# Nanobody designs against a DUF192 domain-containing protein

The target is an archaeal DUF192 domain-containing protein.

Target sequence: MIQNKTKNKILTDESKLLSNPWEQSKGLMFSKKKGDYGLIFDFGKERQVSLHMFFVFYSIDVLFLDSNKKVVDMKQGFKPFTTYTAKKRVKYVLELPNKVISLTNTSLGDLISIK

Starting nanobody, numbered sequentially rather than by an antibody scheme: QVQLAESGGGLVQAGGSLRLSCAASGRTSSLRVMGWFRQAPGKERDFVAGILVSSGSTYYADSVKGRFTITRDNYKNTLYLQMDSLKPEDTAVYYCKGISGGRYFDYKDMVWGQGTLVTVSS

The two are predicted to dock like this:
């Protein structure tokens, strides 16, 4: 479960931590859209991160978290075959179903809990 | 460390064909995904077609499916876009893009070509 503690909202009920480089390299590529399911990328330390959506065939929402799990950047409606570079250094990235950010009123500075 | 150069653009009448080329140079063995994008005047750069280097898997925007074919020559490190049944709506600057790395990458591992203009007259 991924929760926005600041807004007291559930972001997703189901989640998977991607902890090895192979899983992180592929992510959602060639996958089917899953409602209420989030991917958690833990990079181990804060770093610069860019993402691509080649061969991810549906839009997603993305949260970028610092080491305290605070939202420091967001990308809503991240489209297939596009790229995004996080505006801040981050330790975690959350890939969430499209529109979860707007439906939960998630904002910069919000604190995220991952269980 | 990878450079991309497009060629093959030009003026063509509706219903005609063009073949675009994108020559890759430098550390080309690091490329993982490549694609063609286009930008019509006053519009954002839109996806046209993509290819996964390792498997050759391809994907097309709905607007070009069945008319355009993306291919890659691994020996020449050249990406192609065969464009058939061209329409005035296909008029744009066409860009080649390559990314070295997985879904998460360093921004310097993404490269664009300089673009080639395609004009389709009615």
């Amino acid at each position: 479960m991924i929760q926005n503690k600041t807004k007291n909202k559930i972001l997703t009920d189901e989640s998977k931590l991607l902890s090895n480089p192979w899983e992180q390299s592929k992510g959602l590529m060639f996958s089917k859209k899953k409602g209420d399911y989030g991917l958690i990328f833990d990079f181990g330390k804060e770093r610069q991160v860019s993402l691509h959506m080649f061969f991810v065939f549906y839009s997603i929402d993305v949260l970028f978290l610092d080491s305290n799990k605070k939202v420091v950047d967001m990308k809503q409606g991240f489209k297939p075959f596009t790229t995004y570079t996080a505006k801040k250094r981050v330790k975690y990235v959350l890939e969430l179903p499209n529109k979860v950010i707007s439906l939960t009123n998630t904002s910069l500075g919000d604190l995220i809990s991952i269980k | 460390q990878v450079q991309l150069a497009e060629s093959g653009g030009g003026l063509v009448q509706a219903g005609g064909s063009l073949r675009l080329s994108c020559a890759a140079s430098g550390r080309t063995s690091s490329l993982r995904v490549m694609g063609w994008f286009r930008q019509a005047p006053g519009k954002e750069r839109d996806f046209v077609a993509g290819i996964l280097v390792s498997s050759g898997s391809t994907y097309y925007a709905d607007s070009v499916k069945g008319r355009f074919t993306i291919t890659r020559d691994n020996y020449k490190n050249t990406l192609y876009l065969q464009m058939d049944s061209l329409k005035p709506e296909d008029t744009a600057v066409y860009y080649c893009k390559g990314i070295s790395g997985g879904r998460y990458f360093d921004y310097k591992d993404m490269v664009w070509g300089q673009g080639t203009l395609v004009t389709v007259s009615s």

All structures and binding outcomes here are computational predictions, and none has been measured.

## Design 1: G35→M + Y104→L

Binder G35, in CDR1, grazes target F54. Binder Y104, in CDR3, sits among target F41, F43, V49, L51 and V93 and hydrogen-bonds to E95.

The design ranks far worse than the starting nanobody, which remains the reference. No reliable complex is predicted, so contacts cannot show whether added bulk at 35 or the lost phenol at 104 is responsible.

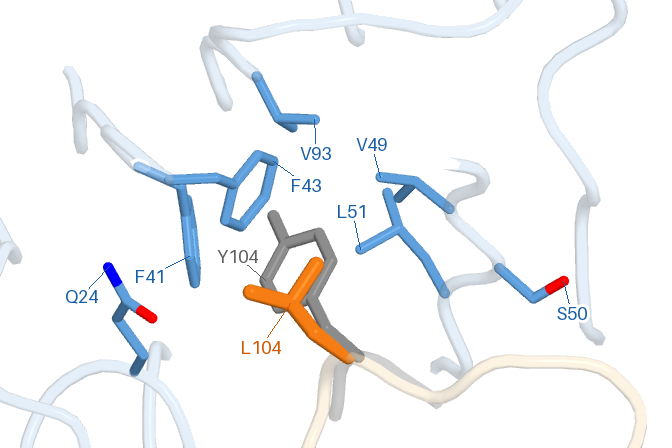
Y104→L with target F41, F43, V49, L51 and V93, showing the old side chain in gray, the new in orange and the target in blue. Here and below, any dashes link polar atoms that lie close in one sampled model; only those that persist from model to model count as bonds in the text.

## Design 2: R103→Y

In CDR3, binder R103 hydrogen-bonds to the backbone of target S25 and H52, contacts K26, M29 and V56, and forms a salt bridge with E95.

Tyrosine makes a far poorer predicted binder and is dropped. The binding mode is uncertain, but a rigid ring plausibly cannot follow arginine's flexible path to target E95.

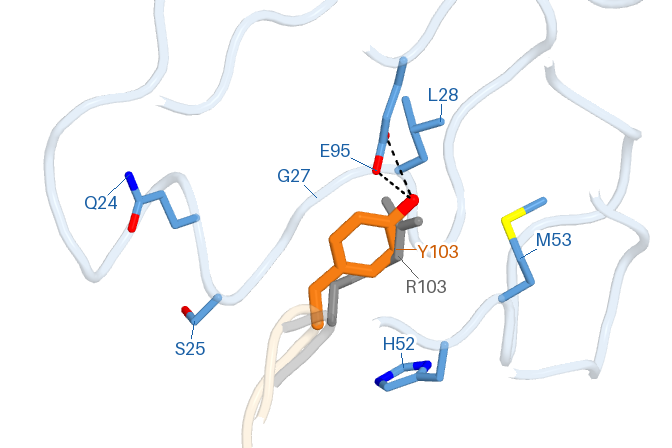
R103→Y near target S25, L28, H52 and E95.

## Design 3: V33→Y + S57→T + G101→Q + Y104→R

Binder V33 (CDR1) touches target H52, F54 and F55, and binder S57 (CDR2) meets target F30. In CDR3, G101 skims target H52 while Y104 fills the hydrophobic pocket around target F41.

These swaps are expected to reduce affinity sharply, and the reference stands. No dependable pose emerges. Burying arginine in that pocket is a likely cost, although no swap is isolated.

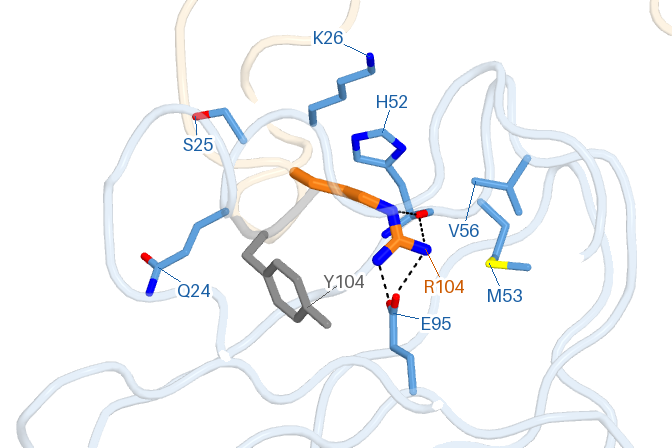
Y104→R with target S25, K26, H52 and E95.

## Design 4: L52→Y + Y59→H + D106→E + Y107→E

In CDR2, binder L52 rests against target F30 and F55, and binder Y59 against target F55, F57 and F81. CDR3 residues D106 and Y107 only brush the target around Q48 and S50.

This design ranks better and becomes the reference. Y52 adds target M29 to its contacts, H59 keeps the same aromatic partners, E106 forms a salt bridge with target R47, and E107 lies against target T85. Longer reach at 52 and 106 may explain the gain, but the credit belongs to the set.

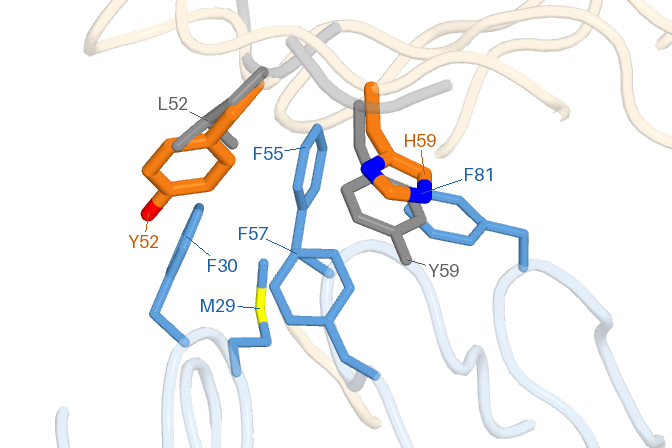
Y59→H and L52→Y with target M29, F30, F55, F57 and F81.

## Design 5: G35→L

Binder G35 has no side chain and makes only marginal contact with target F54.

With leucine the design ranks far worse, so glycine stays. L35 does contact target F54, but binder V33 and I99 lose target H52, and binder K97 loses its hydrogen bond to target T83. The side chain probably wedges the surfaces apart.

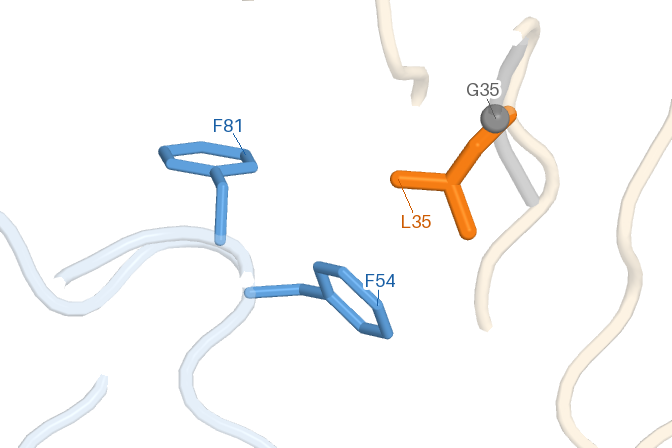
G35→L beside target F54 and F81.

## Design 6: Y52→R + G102→Y + Y104→R + E106→N

Binder Y52 covers target M29, F30 and F55. In CDR3, the G102 backbone hydrogen-bonds to target H52, Y104 occupies the pocket, and E106 pairs with target R47.

The result is a much poorer predicted binder and is set aside. It has no trustworthy pose. Charges facing hydrophobic surfaces, bulk at 102 and removal of the acid at 106 could all contribute.

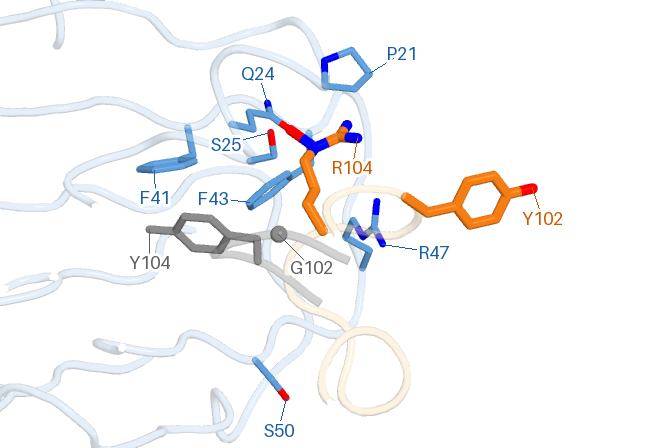
Y104→R and G102→Y with target Q24, S25, F41 and F43.

## Design 7: H59→D + K97→T + G102→T + R103→I

Binder H59 lies against target F55, F57 and F81. In CDR3, K97 hydrogen-bonds to target T83, G102 to target H52, and R103 links target S25, H52 and E95.

Predicted affinity falls steeply, leaving the reference unchanged. The nanobody cannot be placed with confidence. Isoleucine has no polar tip for target E95 and aspartate seems ill suited to a phenylalanine patch, but the effects cannot be separated.

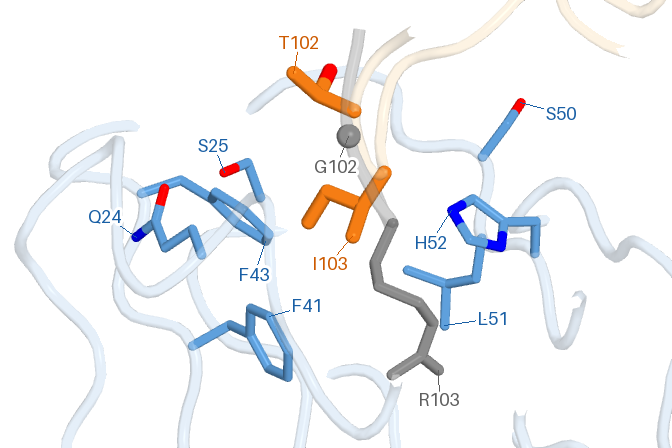
R103→I and G102→T with target Q24, S25, L51 and H52.

## Design 8: G35→W + M110→Y

Binder G35 sits just within reach of target F54, and binder M110, in CDR3, contacts target T83.

The pair ranks far worse and is not kept. W35 and binder framework residue F47 now touch target F54, and Y110 retains target T83. However, binder V33 loses target H52 and binder K97 loses target T83. These losses echo G35→L, suggesting crowding at 35 again.

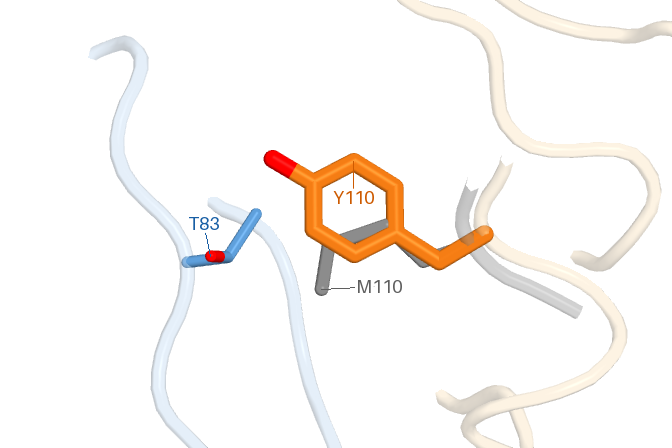
M110→Y beside target T83.

## Design 9: H59→W + E107→D

Binder H59 meets target F55, F57 and F81, while binder E107 leans on target T85.

The swaps are expected to reduce affinity greatly, and neither carries forward. W59 keeps the same partners and D107 hydrogen-bonds to target Q48, S50 and T85, while binder V33 loses target H52. The contacts do not readily explain so large a drop.

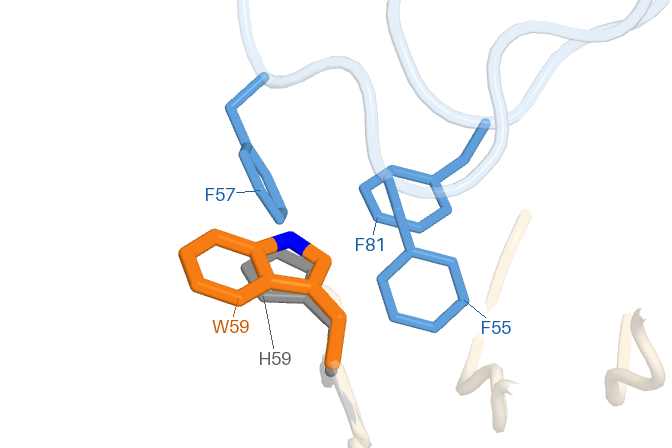
H59→W with target F55, F57 and F81.

## Design 10: I99→V + Y104→F

In CDR3, binder I99 touches target H52 and F54. Binder Y104 holds its ring in the pocket and offers its hydroxyl to target E95.

This design ranks worse, so the reference holds. F104 keeps the hydrophobic contacts without the hydrogen bond, V99 no longer reaches target F54, and binder M110 loses target T83. Looser packing, the missing bond or both may be responsible.

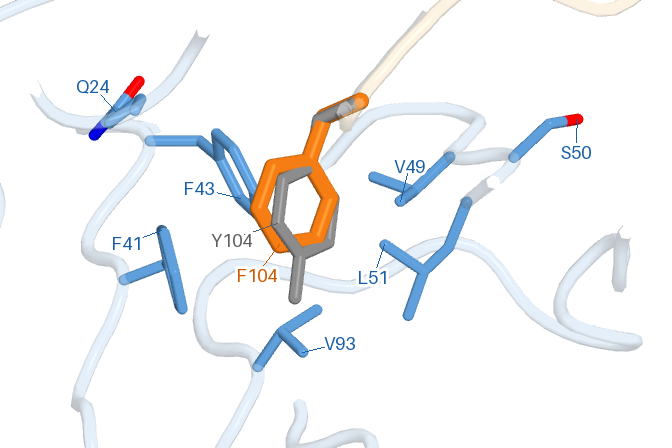
Y104→F among target F41, F43, V49, L51 and V93.

## Design 11: R103→G + M110→G

Binder R103 runs past target S25, K26, M29, L51, H52 and V56 to pair with E95. Binder M110 rests on target T83.

Removing both side chains gives a far poorer predicted binder, which is discarded. No convincing complex forms in the prediction. Lost side-chain contacts and a floppier CDR3 are plausible causes.

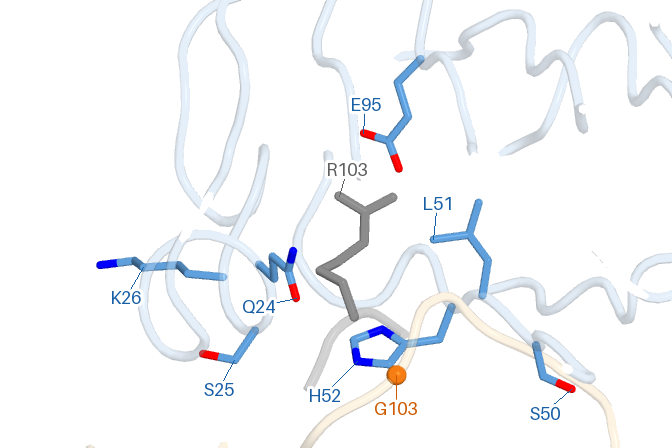
R103→G, laid onto the earlier design's pose, with target S25, K26, H52 and E95.

## Design 12: R32→N

Binder R32, in CDR1, has no consistent contact with the target.

Asparagine is expected to enhance affinity, and this design becomes the reference. N32 hydrogen-bonds to target H52, although binder K97 loses its bond to target T83. The short amide probably fits beside the histidine better than a long, charged side chain.

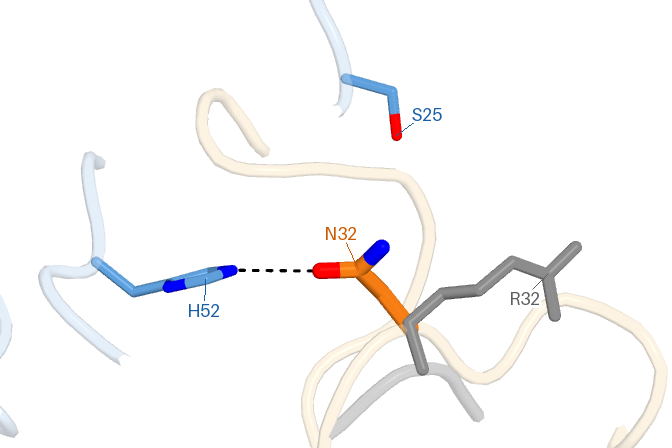
R32→N with target S25 and H52.

## Design 13: R103→Q + Y104→L

Both binder residues engage target E95, R103 through a salt bridge and Y104 through a hydrogen bond. R103 also bonds to the backbone of target S25 and H52, while Y104 fills the pocket.

The combination is a better predicted binder and takes over as the reference. Q103 keeps those backbone bonds and hydrogen-bonds to target E95 and the backbone of target L28. L104 retains the pocket's hydrophobic contacts, while binder F105 loses target T83.

A neutral amide can apparently replace the charge at 103, and the pocket does not require a ring. This points toward G35→M as the problem in design 1, though leucine may depend on Q103 or other intervening swaps.

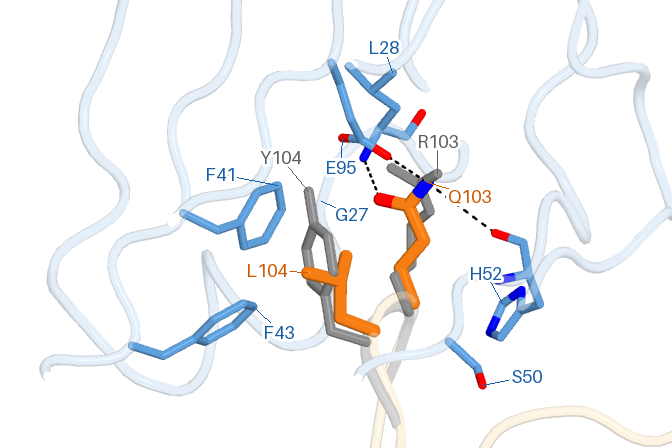
R103→Q and Y104→L with target L28, F41, F43, H52 and E95.

## Design 14: L104→W + F105→Q

Binder L104 nestles among target F41, F43, V49, L51 and V93. Its neighbor F105 pairs backbones with target S50 and lies across S50, L51 and H52.

The design ranks far worse and is dropped. W104 loses target L51 and V93, meeting Q24 and R47 instead. Q105 holds target S50 but gives up L51 and H52. Tryptophan may be too large to seat deeply, and glutamine probably covers the strand less well.

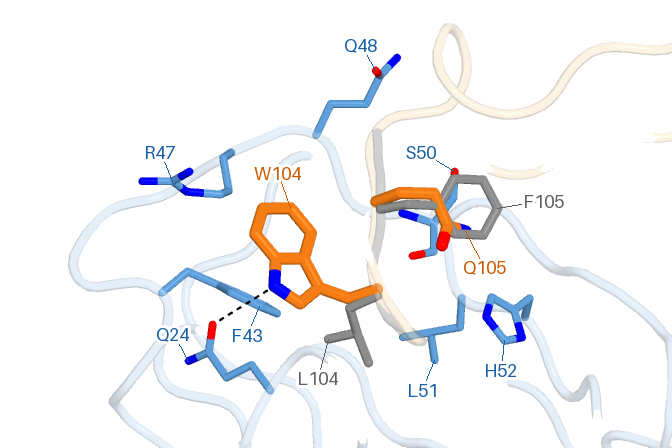
L104→W and F105→Q with target Q24, F43, R47, S50 and H52.

## Design 15: G102→K

Binder G102 hydrogen-bonds through its backbone to target H52.

Lysine is expected to reduce affinity substantially, so the reference stays. K102 touches target S25 and binder K97 regains target T83, but neither binder 102 nor N32 now bonds to target H52. A side chain here probably shifts the loop.

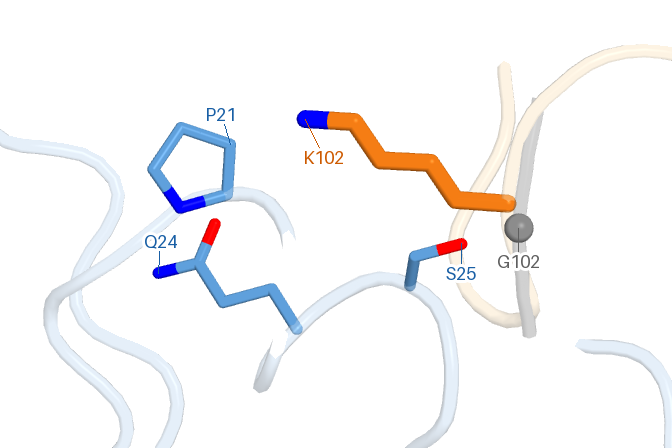
G102→K near target P21, Q24 and S25.

## Design 16: G102→L

The same binder glycine, with its backbone bond to target H52, now receives a hydrophobic side chain.

Leucine ranks far worse than the reference and is not adopted. L102 keeps the bond and contacts target S25. Yet binder N32 and the Q103 side chain lose their bonds to target H52, and binder H59 loses target F55. With both lysine and leucine disfavored, limited room or backbone geometry is a likelier cause than charge.

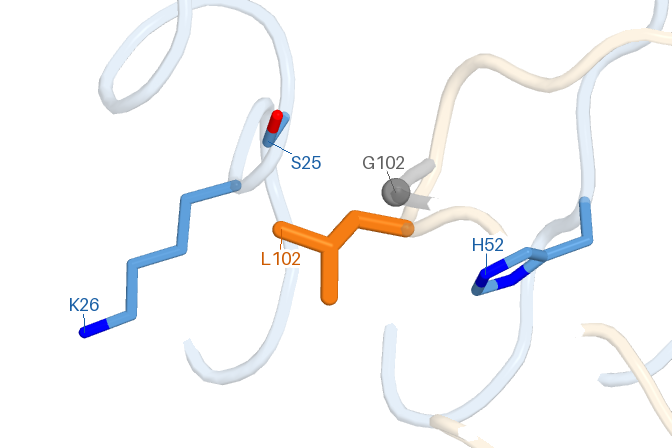
G102→L with target S25, K26 and H52.

## Design 17: I51→L + Q103→N

Binder I51, in CDR2, grazes target F55. Binder Q103 hydrogen-bonds to target S25, L28, H52 and E95.

A far poorer predicted binder results, and the reference is retained. The new leucine remains peripheral. N103 keeps the backbone pairing but trades its side-chain bonds to target L28, H52 and E95 for the Q24 backbone. Binder G102 also loses its bond to target H52. Asparagine seems too short, although this swap is not tested alone.

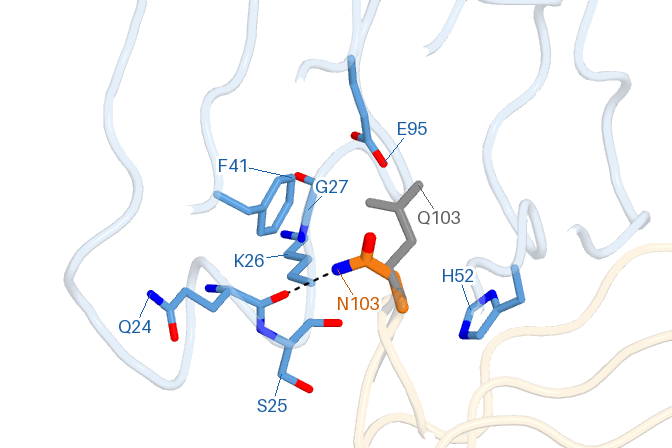
Q103→N with target Q24, S25, H52 and E95.

## Design 18: Y52→F + S57→T + G102→P + F105→S

Binder Y52 contacts target M29, F30 and F55, and binder S57 touches target F30. In CDR3, G102 bonds to target H52, and F105 covers target S50, L51 and H52.

This set ranks far worse and is left behind. F52 keeps its partners, but T57 hardly reaches target F30. P102 touches target S25 without bonding to H52, and S105 retains only the backbone bond to target S50. Binder N32 and V33 lose target H52, and binder H59 loses target F55. New contacts at target S50 and T83 evidently do not compensate. The CDR3 swaps are the likeliest causes.

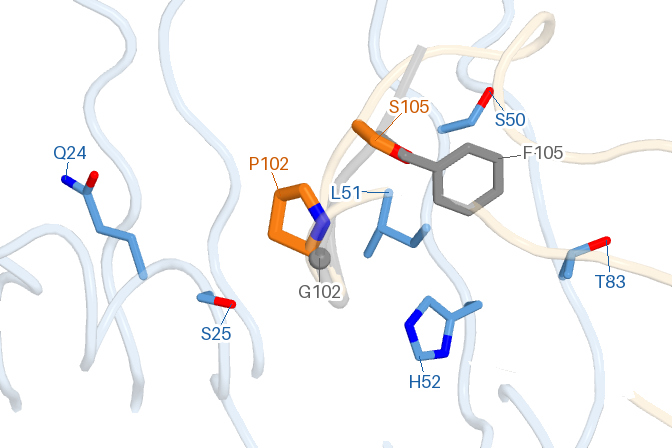
F105→S and G102→P with target S25, S50, L51 and H52.

## The best design: R32→N + L52→Y + Y59→H + R103→Q + Y104→L + D106→E + Y107→E

Design 13, which also carries the swaps of designs 4 and 12, is the best overall. It ranks far better than the starting nanobody, and its interface is predicted with confidence.

Final sequence: QVQLAESGGGLVQAGGSLRLSCAASGRTSSLNVMGWFRQAPGKERDFVAGIYVSSGSTHYADSVKGRFTITRDNYKNTLYLQMDSLKPEDTAVYYCKGISGGQLFEEKDMVWGQGTLVTVSS

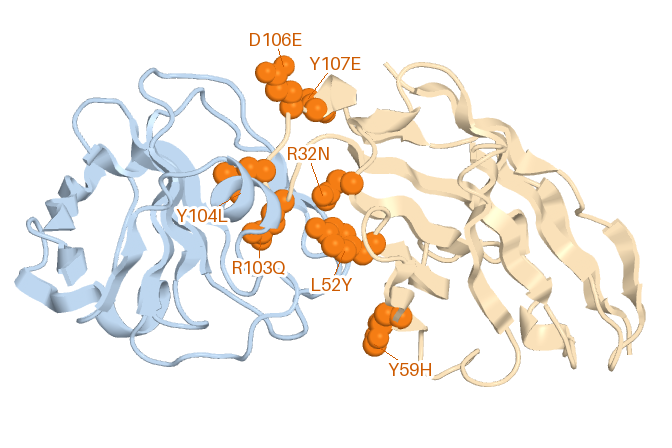
The final complex, with the target pale blue, the binder pale orange and side chains that differ from the start as orange spheres.

## What the predictions favor

Binder positions 102 to 105 appear to carry the interface, along the target's S50–H52 strand. The predictions favor glycine at 102 and a flexible polar side chain at 103 long enough to reach target E95. Position 104 suits a hydrophobic residue that fits the pocket at target F41, with Q103 plus L104 the best pairing seen. Phenylalanine at 105 covers the strand, though it is never changed alone.

Around this core, the favored binder has asparagine at 32 to bond with target H52. Binder V33, F37, F47, Y52, H59 and I99 supply hydrophobic or ring surfaces to target F30, F54, F55, F57 and F81. Glutamate at 106 reaches target R47, although its support comes only from a group of swaps.

The predictions disfavor bulk at binder 35 and 102, where added contacts come at the cost of existing ones. They also disfavor tyrosine at 103 and, on the weaker evidence of combined swaps, short or nonpolar residues at 103, arginine or tryptophan at 104, and polar replacements at 105.